# Designing a nanobody against a Sporolactobacillus DUF2922 protein

The target is a DUF2922 domain-containing protein from Sporolactobacillus.

Target sequence: MKRLNLVFLNQQGKSVTLTLNDPVEPADPAAIKAAMAEIVTQNVFISTGGELTQAKSARISENITTPISIA

Starting nanobody (VHH), numbered sequentially along the chain: QVQLVETGGGLVQPGGSLRLSCTASGFDVRYKNMTWYRQAPGKQRELVAVILFYGSEANYTDSVRGRFTISRDNTKNMVYLQMNSLKPEDTAVYYCNVLSNGSWGQGTQVTVSS

This is the structural model for those sequences.
């Protein structure tokens, strides 16, 4: 399962990550940047350290689990 | 051309449920932060719910948290608002939009009265 991690800064300068499941691929950097800017500008999510103030980065991550037999 | 058409409103008794639908054309709802707003008579339009682009992450105004659920169907290019445990104070015209507040549609009237 792939996830889109959106990293923002809050009012205290701390990083806050919002994680979105099942990102559309291939990624559209301009669309992601615009959507993150809307989240900051419209102030629709508040962290424990205050409002989100800046979009910092975005990345797609995937966890891969490989079982190791010990039988 | 971007269009948003809201449907599913109606008259319902307190405690009832309604499901609102928003049909989008001219853009793909998958890539947009989508919202529901409402406007009661004589009041300003207020944000009710937002669902973030790509996924199902959502947030709600406090007065509807736990009762309303925003969702989207990317294959039909639609956004939904499931409204449960409706109260008279939920009476309003409901509008869907992109978070950046594009052009407003006609909305759909929800009336909750005993």
């Amino acid at each position: 399962m792939k996830r889109l991690n959106l990293v923002f800064l809050n009012q205290q300068g701390k990083s806050v990550t919002l994680t979105l499941n099942d990102p559309v691929e291939p990624a559209d950097p301009a669309a992601i940047k615009a959507a993150m800017a809307e989240i900051v500008t419209q102030n629709v999510f508040i962290s424990t350290g205050g409002e989100l103030t800046q979009a910092k980065s975005a990345r797609i991550s995937e966890n891969i689990t490989t079982p190791i037999s010990i039988a | 051309q971007v269009q948003l058409v809201e449907t599913g409103g109606g008259l319902v008794q307190p405690g009832g449920s309604l499901r609102l639908s928003c049909t989008a054309s001219g853009f793909d709802v998958r890539y947009k932060n989508m919202t529901w707003y409402r406007q009661a008579p004589g009041k300003q339009r207020e944000l009710v719910a937002v669902i973030l682009f790509y996924g199902s992450e959502a947030n709600y105004t406090d007065s509807v948290r736990g009762r309303f659920t925003i969702s989207r169907d990317n294959t039909k290019n639609m956004v939904y608002l499931q409204m449960n445990s409706l109260k008279p104070e939920d009476t309003a015209v409901y509008y869907c939009n992109v978070l950046s507040n594009g052009s407003w549609g006609q909305g759909t009237q929800v009336t909750v009265s005993s």

Every structure and binding effect described here is computed rather than measured.

## 1. p.Asn33Phe

Is the p.Asn33Phe mutant predicted to bind more strongly than the starting design? No, it appears to bind more weakly. In the binder's CDR1, Asn33 hydrogen-bonds to target Glu38 and the backbone of Ala35, and rests against Ile39, all helical residues. Phenylalanine leaves the binder without a reliable placement, plausibly because the ring is bulkier and cannot make those bonds. The starting design remains the template, the best design so far on which each mutant is built.

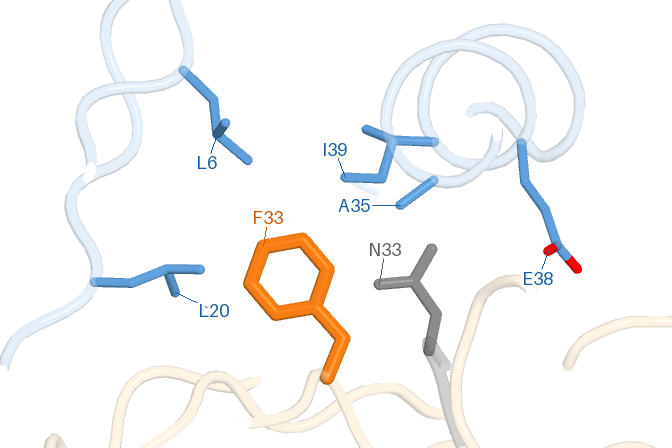
Close-up of p.Asn33Phe, with the old side chain gray, the new one orange, and target residues including Ala35, Glu38 and Ile39 blue. Each close-up shows one of several predicted models, with close polar atoms joined by dashes; the text goes by what most predictions agree on, which may be fewer bonds.

## 2. p.Leu99Lys

We need a binder at least as good as the template. Does p.Leu99Lys clear that bar? No, it is predicted to fall short. Binder Leu99, in CDR3, lies against target Glu38, Gln42 and Val44, whereas the lysine mutant has no convincing bound arrangement. Despite the nearby glutamate, this spot seems to prefer a nonpolar side chain. Leucine stays.

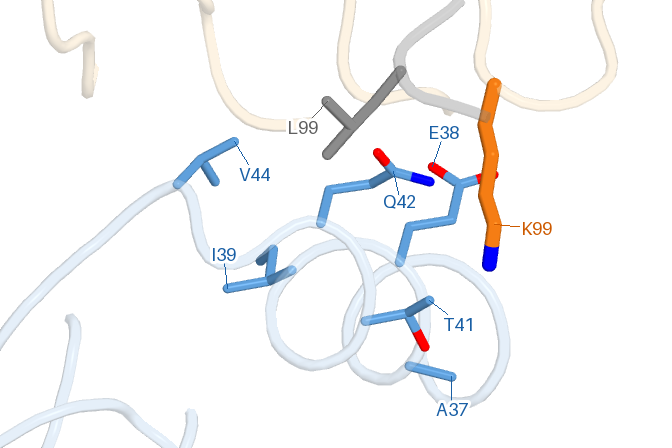
The p.Leu99Lys mutant laid onto the template's pose, near target Glu38, Gln42 and Val44.

## 3. p.Lys32Arg

Would ordering p.Lys32Arg give us a better binder than we have now? Yes, a better one by prediction. Lys32, in CDR1, makes no lasting contact with the target, but arginine forms a salt bridge with target Glu38. Both side chains are positive, so the advantage probably lies in arginine's reach and its broad, hydrogen-bonding guanidinium group. The mutation joins the template.

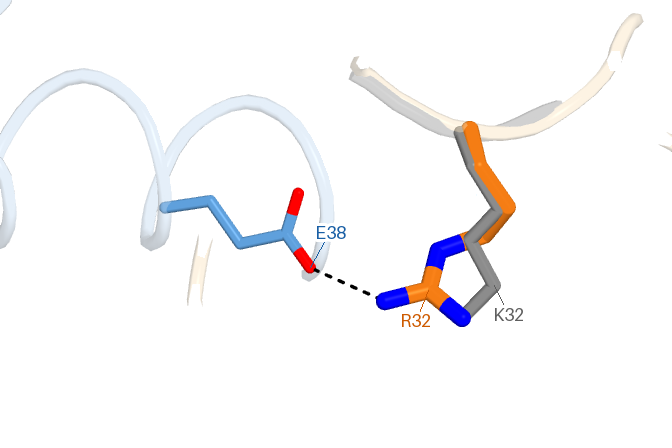
Close-up of p.Lys32Arg with target Glu38.

## 4. p.Glu57Leu

Does p.Glu57Leu leave affinity unchanged? No, predicted affinity actually increases. Glu57, in CDR2, touches target Leu20; leucine keeps that contact and adds Leu18, on the same strand, and the loop residue Phe45. This hydrophobic patch likely suits a nonpolar side chain better than a carboxylate, which is costly to withdraw from water. We carry Leu57 forward.

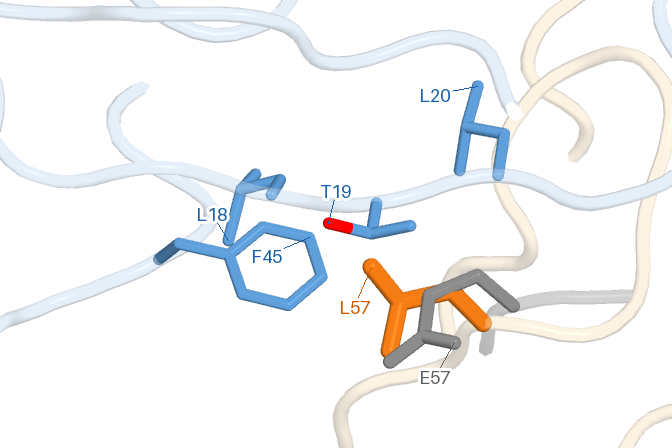
Close-up of p.Glu57Leu with target Leu18, Leu20 and Phe45.

## 5. p.Tyr31Asp

Is the p.Tyr31Asp mutant a stronger binder than the template? Yes, it is modelled as stronger. Tyr31, in CDR1, leans on Val24 in a target loop, while aspartate only grazes it. With less contact and no new partner, the interface does not explain the gain. Asp31 enters the template.

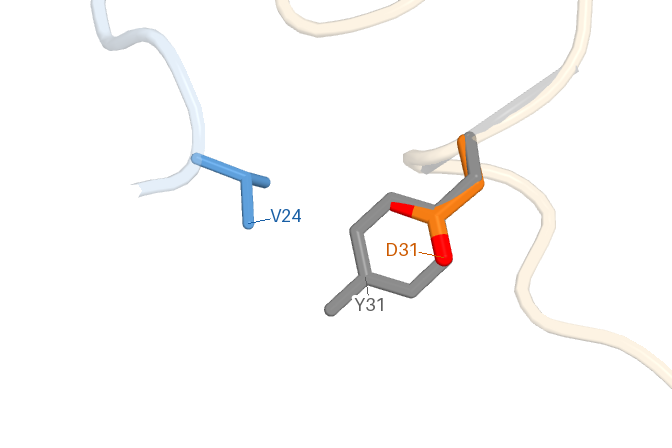
Close-up of p.Tyr31Asp with target Val24.

## 6. p.Leu99Arg

Suppose someone swaps in p.Leu99Arg. Is that an upgrade for binding? No, it is a large predicted downgrade. Where binder Leu99 fits against target Glu38, Gln42 and Val44, arginine merely brushes Glu38 and Gln42.

Other contacts shift too. Binder Leu47 meets target Val44 and binder Val50 meets target Phe45, while binder Leu57 and Ser100 lose their packing against Phe45 and Glu38, respectively. The long, charged side chain appears to unsettle the wider interface, and we keep leucine.

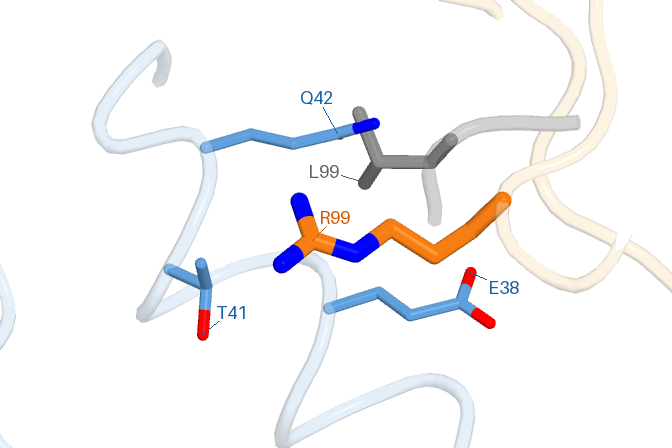
Close-up of p.Leu99Arg, with the old binder laid onto the new pose, near target Glu38, Thr41 and Gln42.

## 7. p.Leu99Val

Is the p.Leu99Val mutant predicted to bind more strongly? No, it appears to bind far more weakly. Valine at this CDR3 position still meets target Glu38 and Gln42, and adds a backbone hydrogen bond to Gln42, but it loses Val44. Being nonpolar is apparently not enough: valine is a carbon shorter than leucine and seems to lack the reach. The template is unchanged.

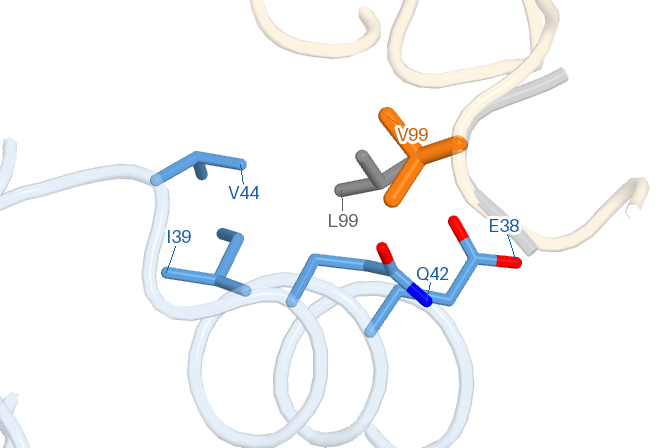
Close-up of p.Leu99Val with target Glu38, Ile39, Gln42 and Val44.

## 8. p.Arg32Lys

If we require binding at least as good as the template's, does p.Arg32Lys qualify? No, its computed binding falls short. Returning this CDR1 position to lysine removes the salt bridge to target Glu38 and leaves no persistent contact. The reversal supports the inference that arginine's geometry matters beyond its charge. Arg32 stays.

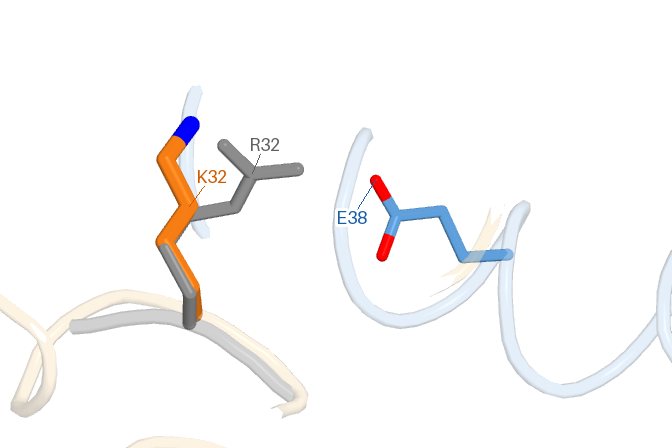
Close-up of p.Arg32Lys with target Glu38.

## 9. p.Asn101Ser

Would we get a better binder by ordering p.Asn101Ser? No, we expect a roughly equivalent one. Neither asparagine nor serine at this CDR3 position engages the target consistently, so exchanging these small polar residues probably changes little at the interface. The template keeps Asn101.

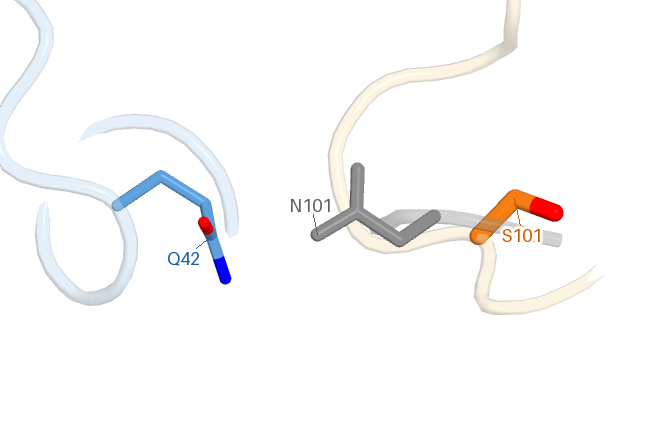
Close-up of p.Asn101Ser with target Gln42.

## 10. p.Tyr54Arg

Does p.Tyr54Arg leave affinity where it is? No, modelled affinity rises. Tyr54, in CDR2, sits against target Leu4, Pro23 and Val24. Arginine instead lies along target Leu20, Asp22 and Val24 and forms a salt bridge with Asp22, while its backbone hydrogen-bonds to the backbones of Asn21 and Asp22.

Binder Arg30 also trades its contact with target Val24 for a salt bridge to Asp22. Matching this loop's charge and pairing with its backbone plausibly outweigh the lost aromatic contacts. Arg54 becomes part of the template.

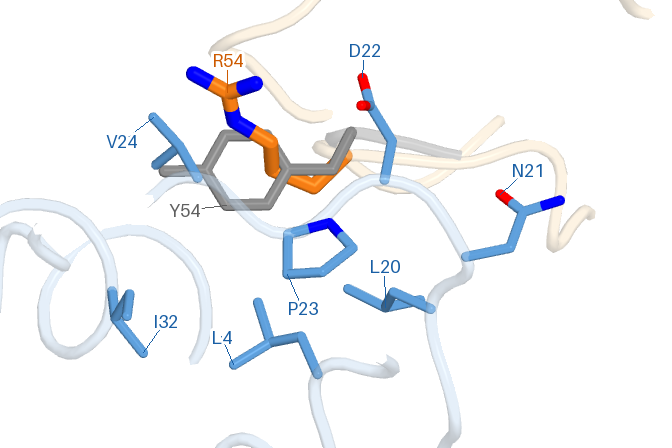
Close-up of p.Tyr54Arg with target Leu4, Leu20, Asn21, Asp22, Pro23 and Val24.

## 11. p.Leu52Phe

Does the p.Leu52Phe mutant bind more strongly than the template? No, it is predicted to be much weaker. Leu52, in CDR2, nestles against the target's strand residue Leu20 and helix residue Ile39. With phenylalanine, no dependable binding mode emerges. Both are hydrophobic, so the larger, rigid ring may simply not fit. We retain leucine.

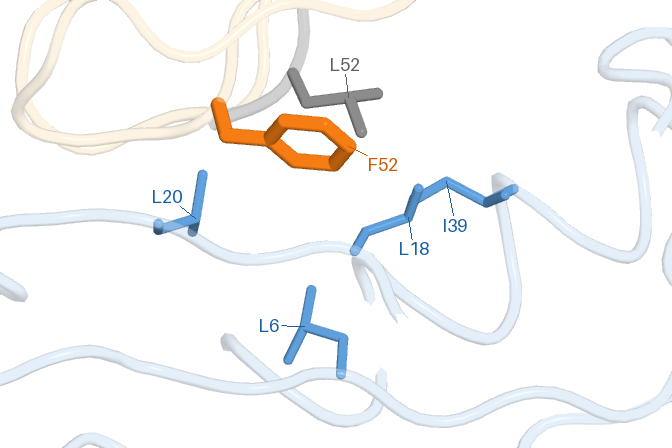
Close-up of p.Leu52Phe with target Leu6, Leu18, Leu20 and Ile39.

## 12. p.Leu99Glu

Suppose we introduce p.Leu99Glu. Would that be an upgrade? No, the prediction is a severe downgrade. In the current template, Leu99 contacts target Glu38, Ile39, Gln42 and Val44; the glutamate mutant cannot be placed with confidence. A carboxylate here would probably repel Glu38 and sit poorly beside the nonpolar residues. Leu99 remains.

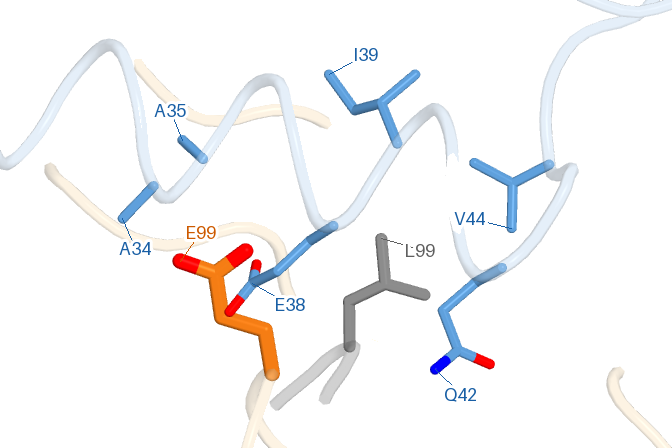
The p.Leu99Glu mutant laid onto the template's pose, near target Glu38, Ile39, Gln42 and Val44.

## 13. p.Asn33Pro

Is p.Asn33Pro expected to strengthen binding? No, it appears to weaken it greatly. Binder Asn33 hydrogen-bonds to target Glu38 and the Ala35 backbone, and with proline the bound arrangement becomes uncertain. Like phenylalanine, proline cannot supply those bonds, which suggests a shared cause, and its ring may also distort CDR1. Asparagine stays.

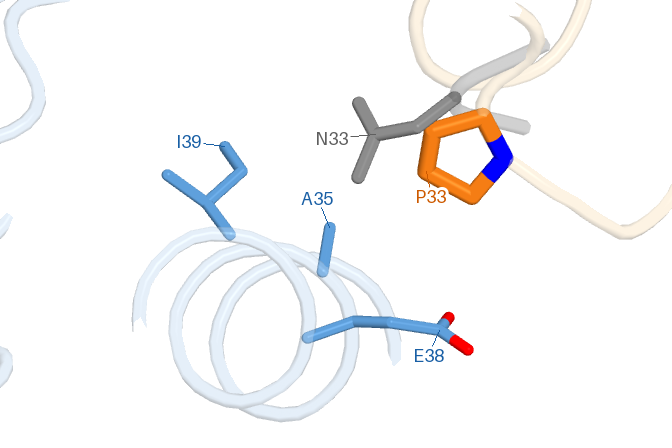
Close-up of p.Asn33Pro with target Ala35, Glu38 and Ile39.

## 14. p.Ser100Glu

With the template as our bar, does p.Ser100Glu clear it? No, it is computed to fall far short. Ser100, in CDR3, tucks against target Glu38 and hydrogen-bonds to it. The mutant yields no trustworthy complex, probably because a small hydrogen-bond donor gives way to a longer side chain with the same charge as Glu38. We keep serine.

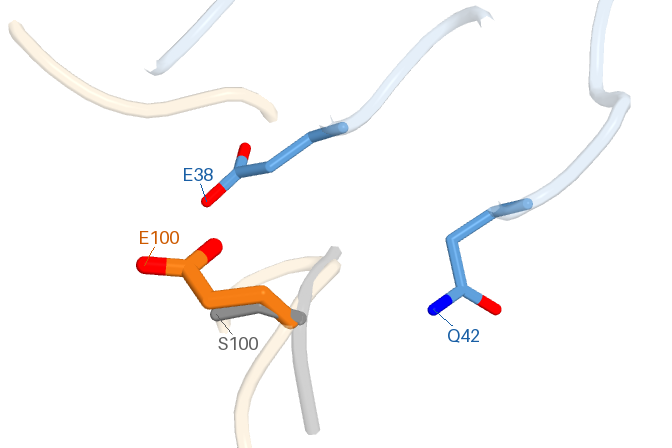
The p.Ser100Glu mutant laid onto the template's pose, near target Glu38 and Gln42.

## 15. p.Phe53His

Would ordering p.Phe53His improve on the binder we have? No, we expect a much worse binder. Phe53, in CDR2, fits among target Leu4, Leu6 and Leu20 from the strands and helical Ile32 and Ala35. With histidine, the binder's position is unresolved. Its ring is aromatic too, but smaller and more polar, and likely a poor match for this hydrophobic cluster. Phe53 is retained.

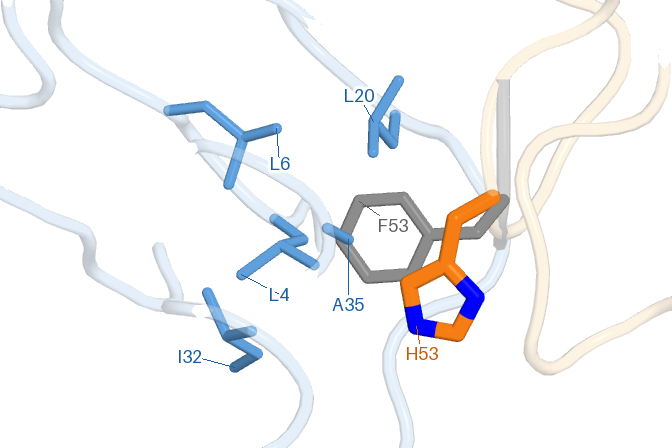
The p.Phe53His mutant laid onto the template's pose, near target Leu4, Leu6, Leu20, Ile32 and Ala35.

## 16. p.Arg54Asn

Does p.Arg54Asn leave affinity intact? No, predicted affinity drops sharply. Asparagine in this CDR2 position touches target Pro23 and Val24 and hydrogen-bonds to the Val24 backbone. It gives up arginine's contact with Leu20, backbone pairing with Asn21 and Asp22, and salt bridge to Asp22. Binder Arg30 also leaves Asp22 and returns to Val24. The network around Asp22 seems worth much more than its replacement, and Arg54 stays.

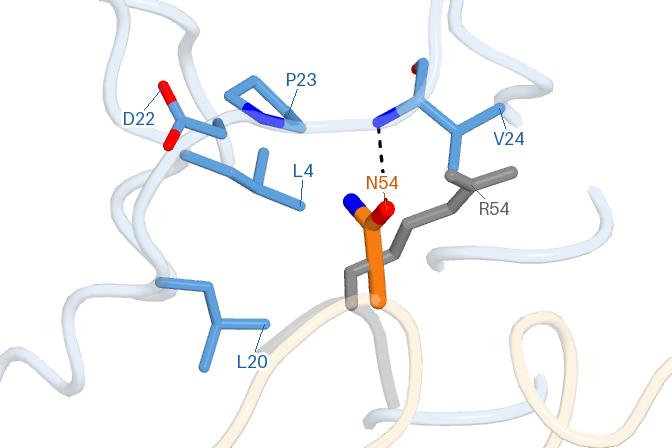
Close-up of p.Arg54Asn with target Leu20, Asp22, Pro23 and Val24.

## 17. p.Leu99Val

Now that the template carries Arg54, is its p.Leu99Val mutant a stronger binder? No, it is again modelled as far weaker. Valine keeps target Glu38 and Gln42 but loses leucine's contacts with Ile39 and Val44. The same result in a different background strengthens the inference that this position needs hydrophobic reach. The template keeps leucine.

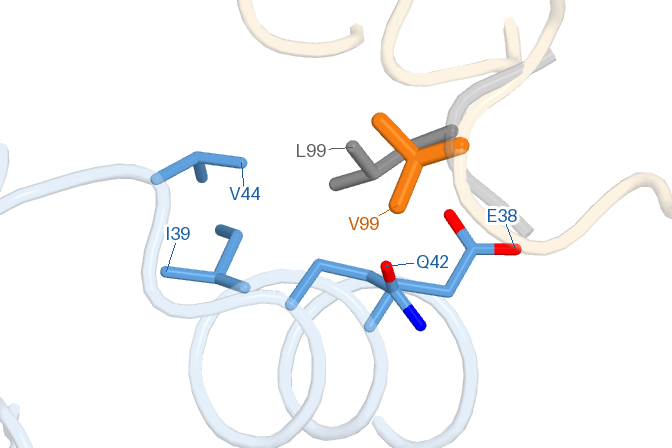
Close-up of p.Leu99Val with target Glu38, Ile39, Gln42 and Val44.

## 18. p.Leu57Phe

Suppose someone substitutes p.Leu57Phe. Is that an upgrade for binding? No, it is a steep predicted downgrade. In the current template, Leu57 of CDR2 rests on target Leu18 and Leu20, while the phenylalanine mutant finds no well-defined placement. Since leucine outperforms both glutamate and phenylalanine, this patch seems to select for shape as well as nonpolar character. Leu57 stays.

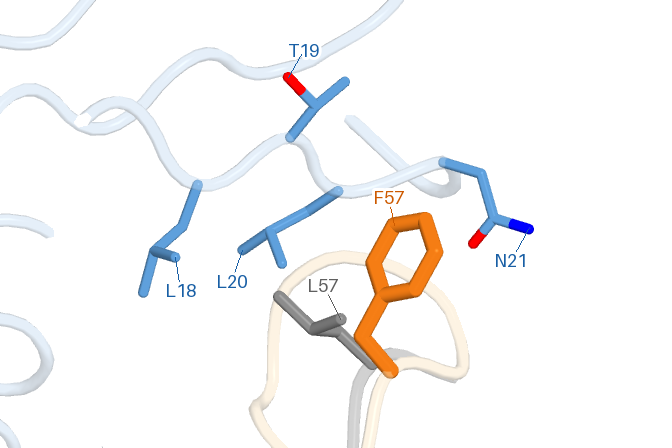
The p.Leu57Phe mutant laid onto the template's pose, near target Leu18, Thr19, Leu20 and Asn21.

## What does this target want from a binder?

The best design combines p.Tyr31Asp, p.Lys32Arg, p.Tyr54Arg and p.Glu57Leu. It is predicted to bind far better than the starting nanobody, with a confidently modelled interface.

Final sequence: QVQLVETGGGLVQPGGSLRLSCTASGFDVRDRNMTWYRQAPGKQRELVAVILFRGSLANYTDSVRGRFTISRDNTKNMVYLQMNSLKPEDTAVYYCNVLSNGSWGQGTQVTVSS

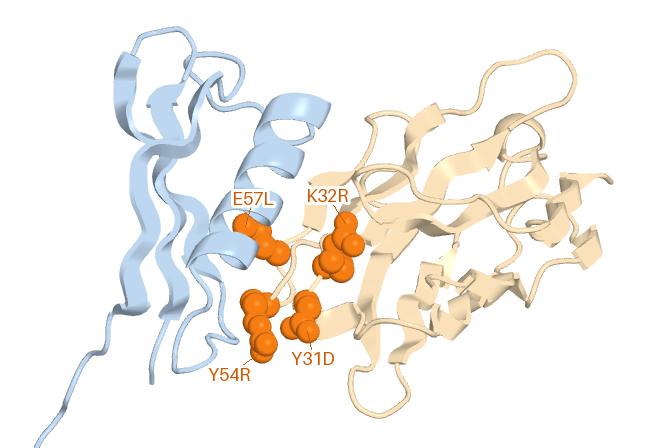
The whole final complex, with the target pale blue, the binder pale orange, and the side chains that differ from the start as orange spheres.

The predictions favor a closely fitted hydrophobic core. Binder Phe53 occupies the cluster around target Leu4, Leu6 and Ile32; binder Leu52 spans target Leu20 and Ile39; binder Leu57 covers target Leu18 and Leu20; and binder Leu99 reaches target Ile39 and Val44. Binder Val50 also touches Val44, and binder Asn59 hydrogen-bonds to its backbone, though neither position is tested.

Around that core, they favor partners for the target's acidic residues. Target Asp22 takes salt bridges from binder Arg30 and Arg54, with Arg54 also pairing along the loop's backbone. Target Glu38 takes a salt bridge from binder Arg32 and hydrogen bonds from the small polar Asn33 and Ser100. Elsewhere in the binder, aspartate is preferred to tyrosine at 31 for unclear reasons, and 101 accepts asparagine or serine.

The predictions argue against phenylalanine at binder positions 52 and 57, histidine at 53, and a charged or shorter side chain at 99. They likewise disfavor giving up arginine at 32 or 54, removing the hydrogen-bonding side chain at 33, and placing a negative charge at 100, beside the target's Glu38.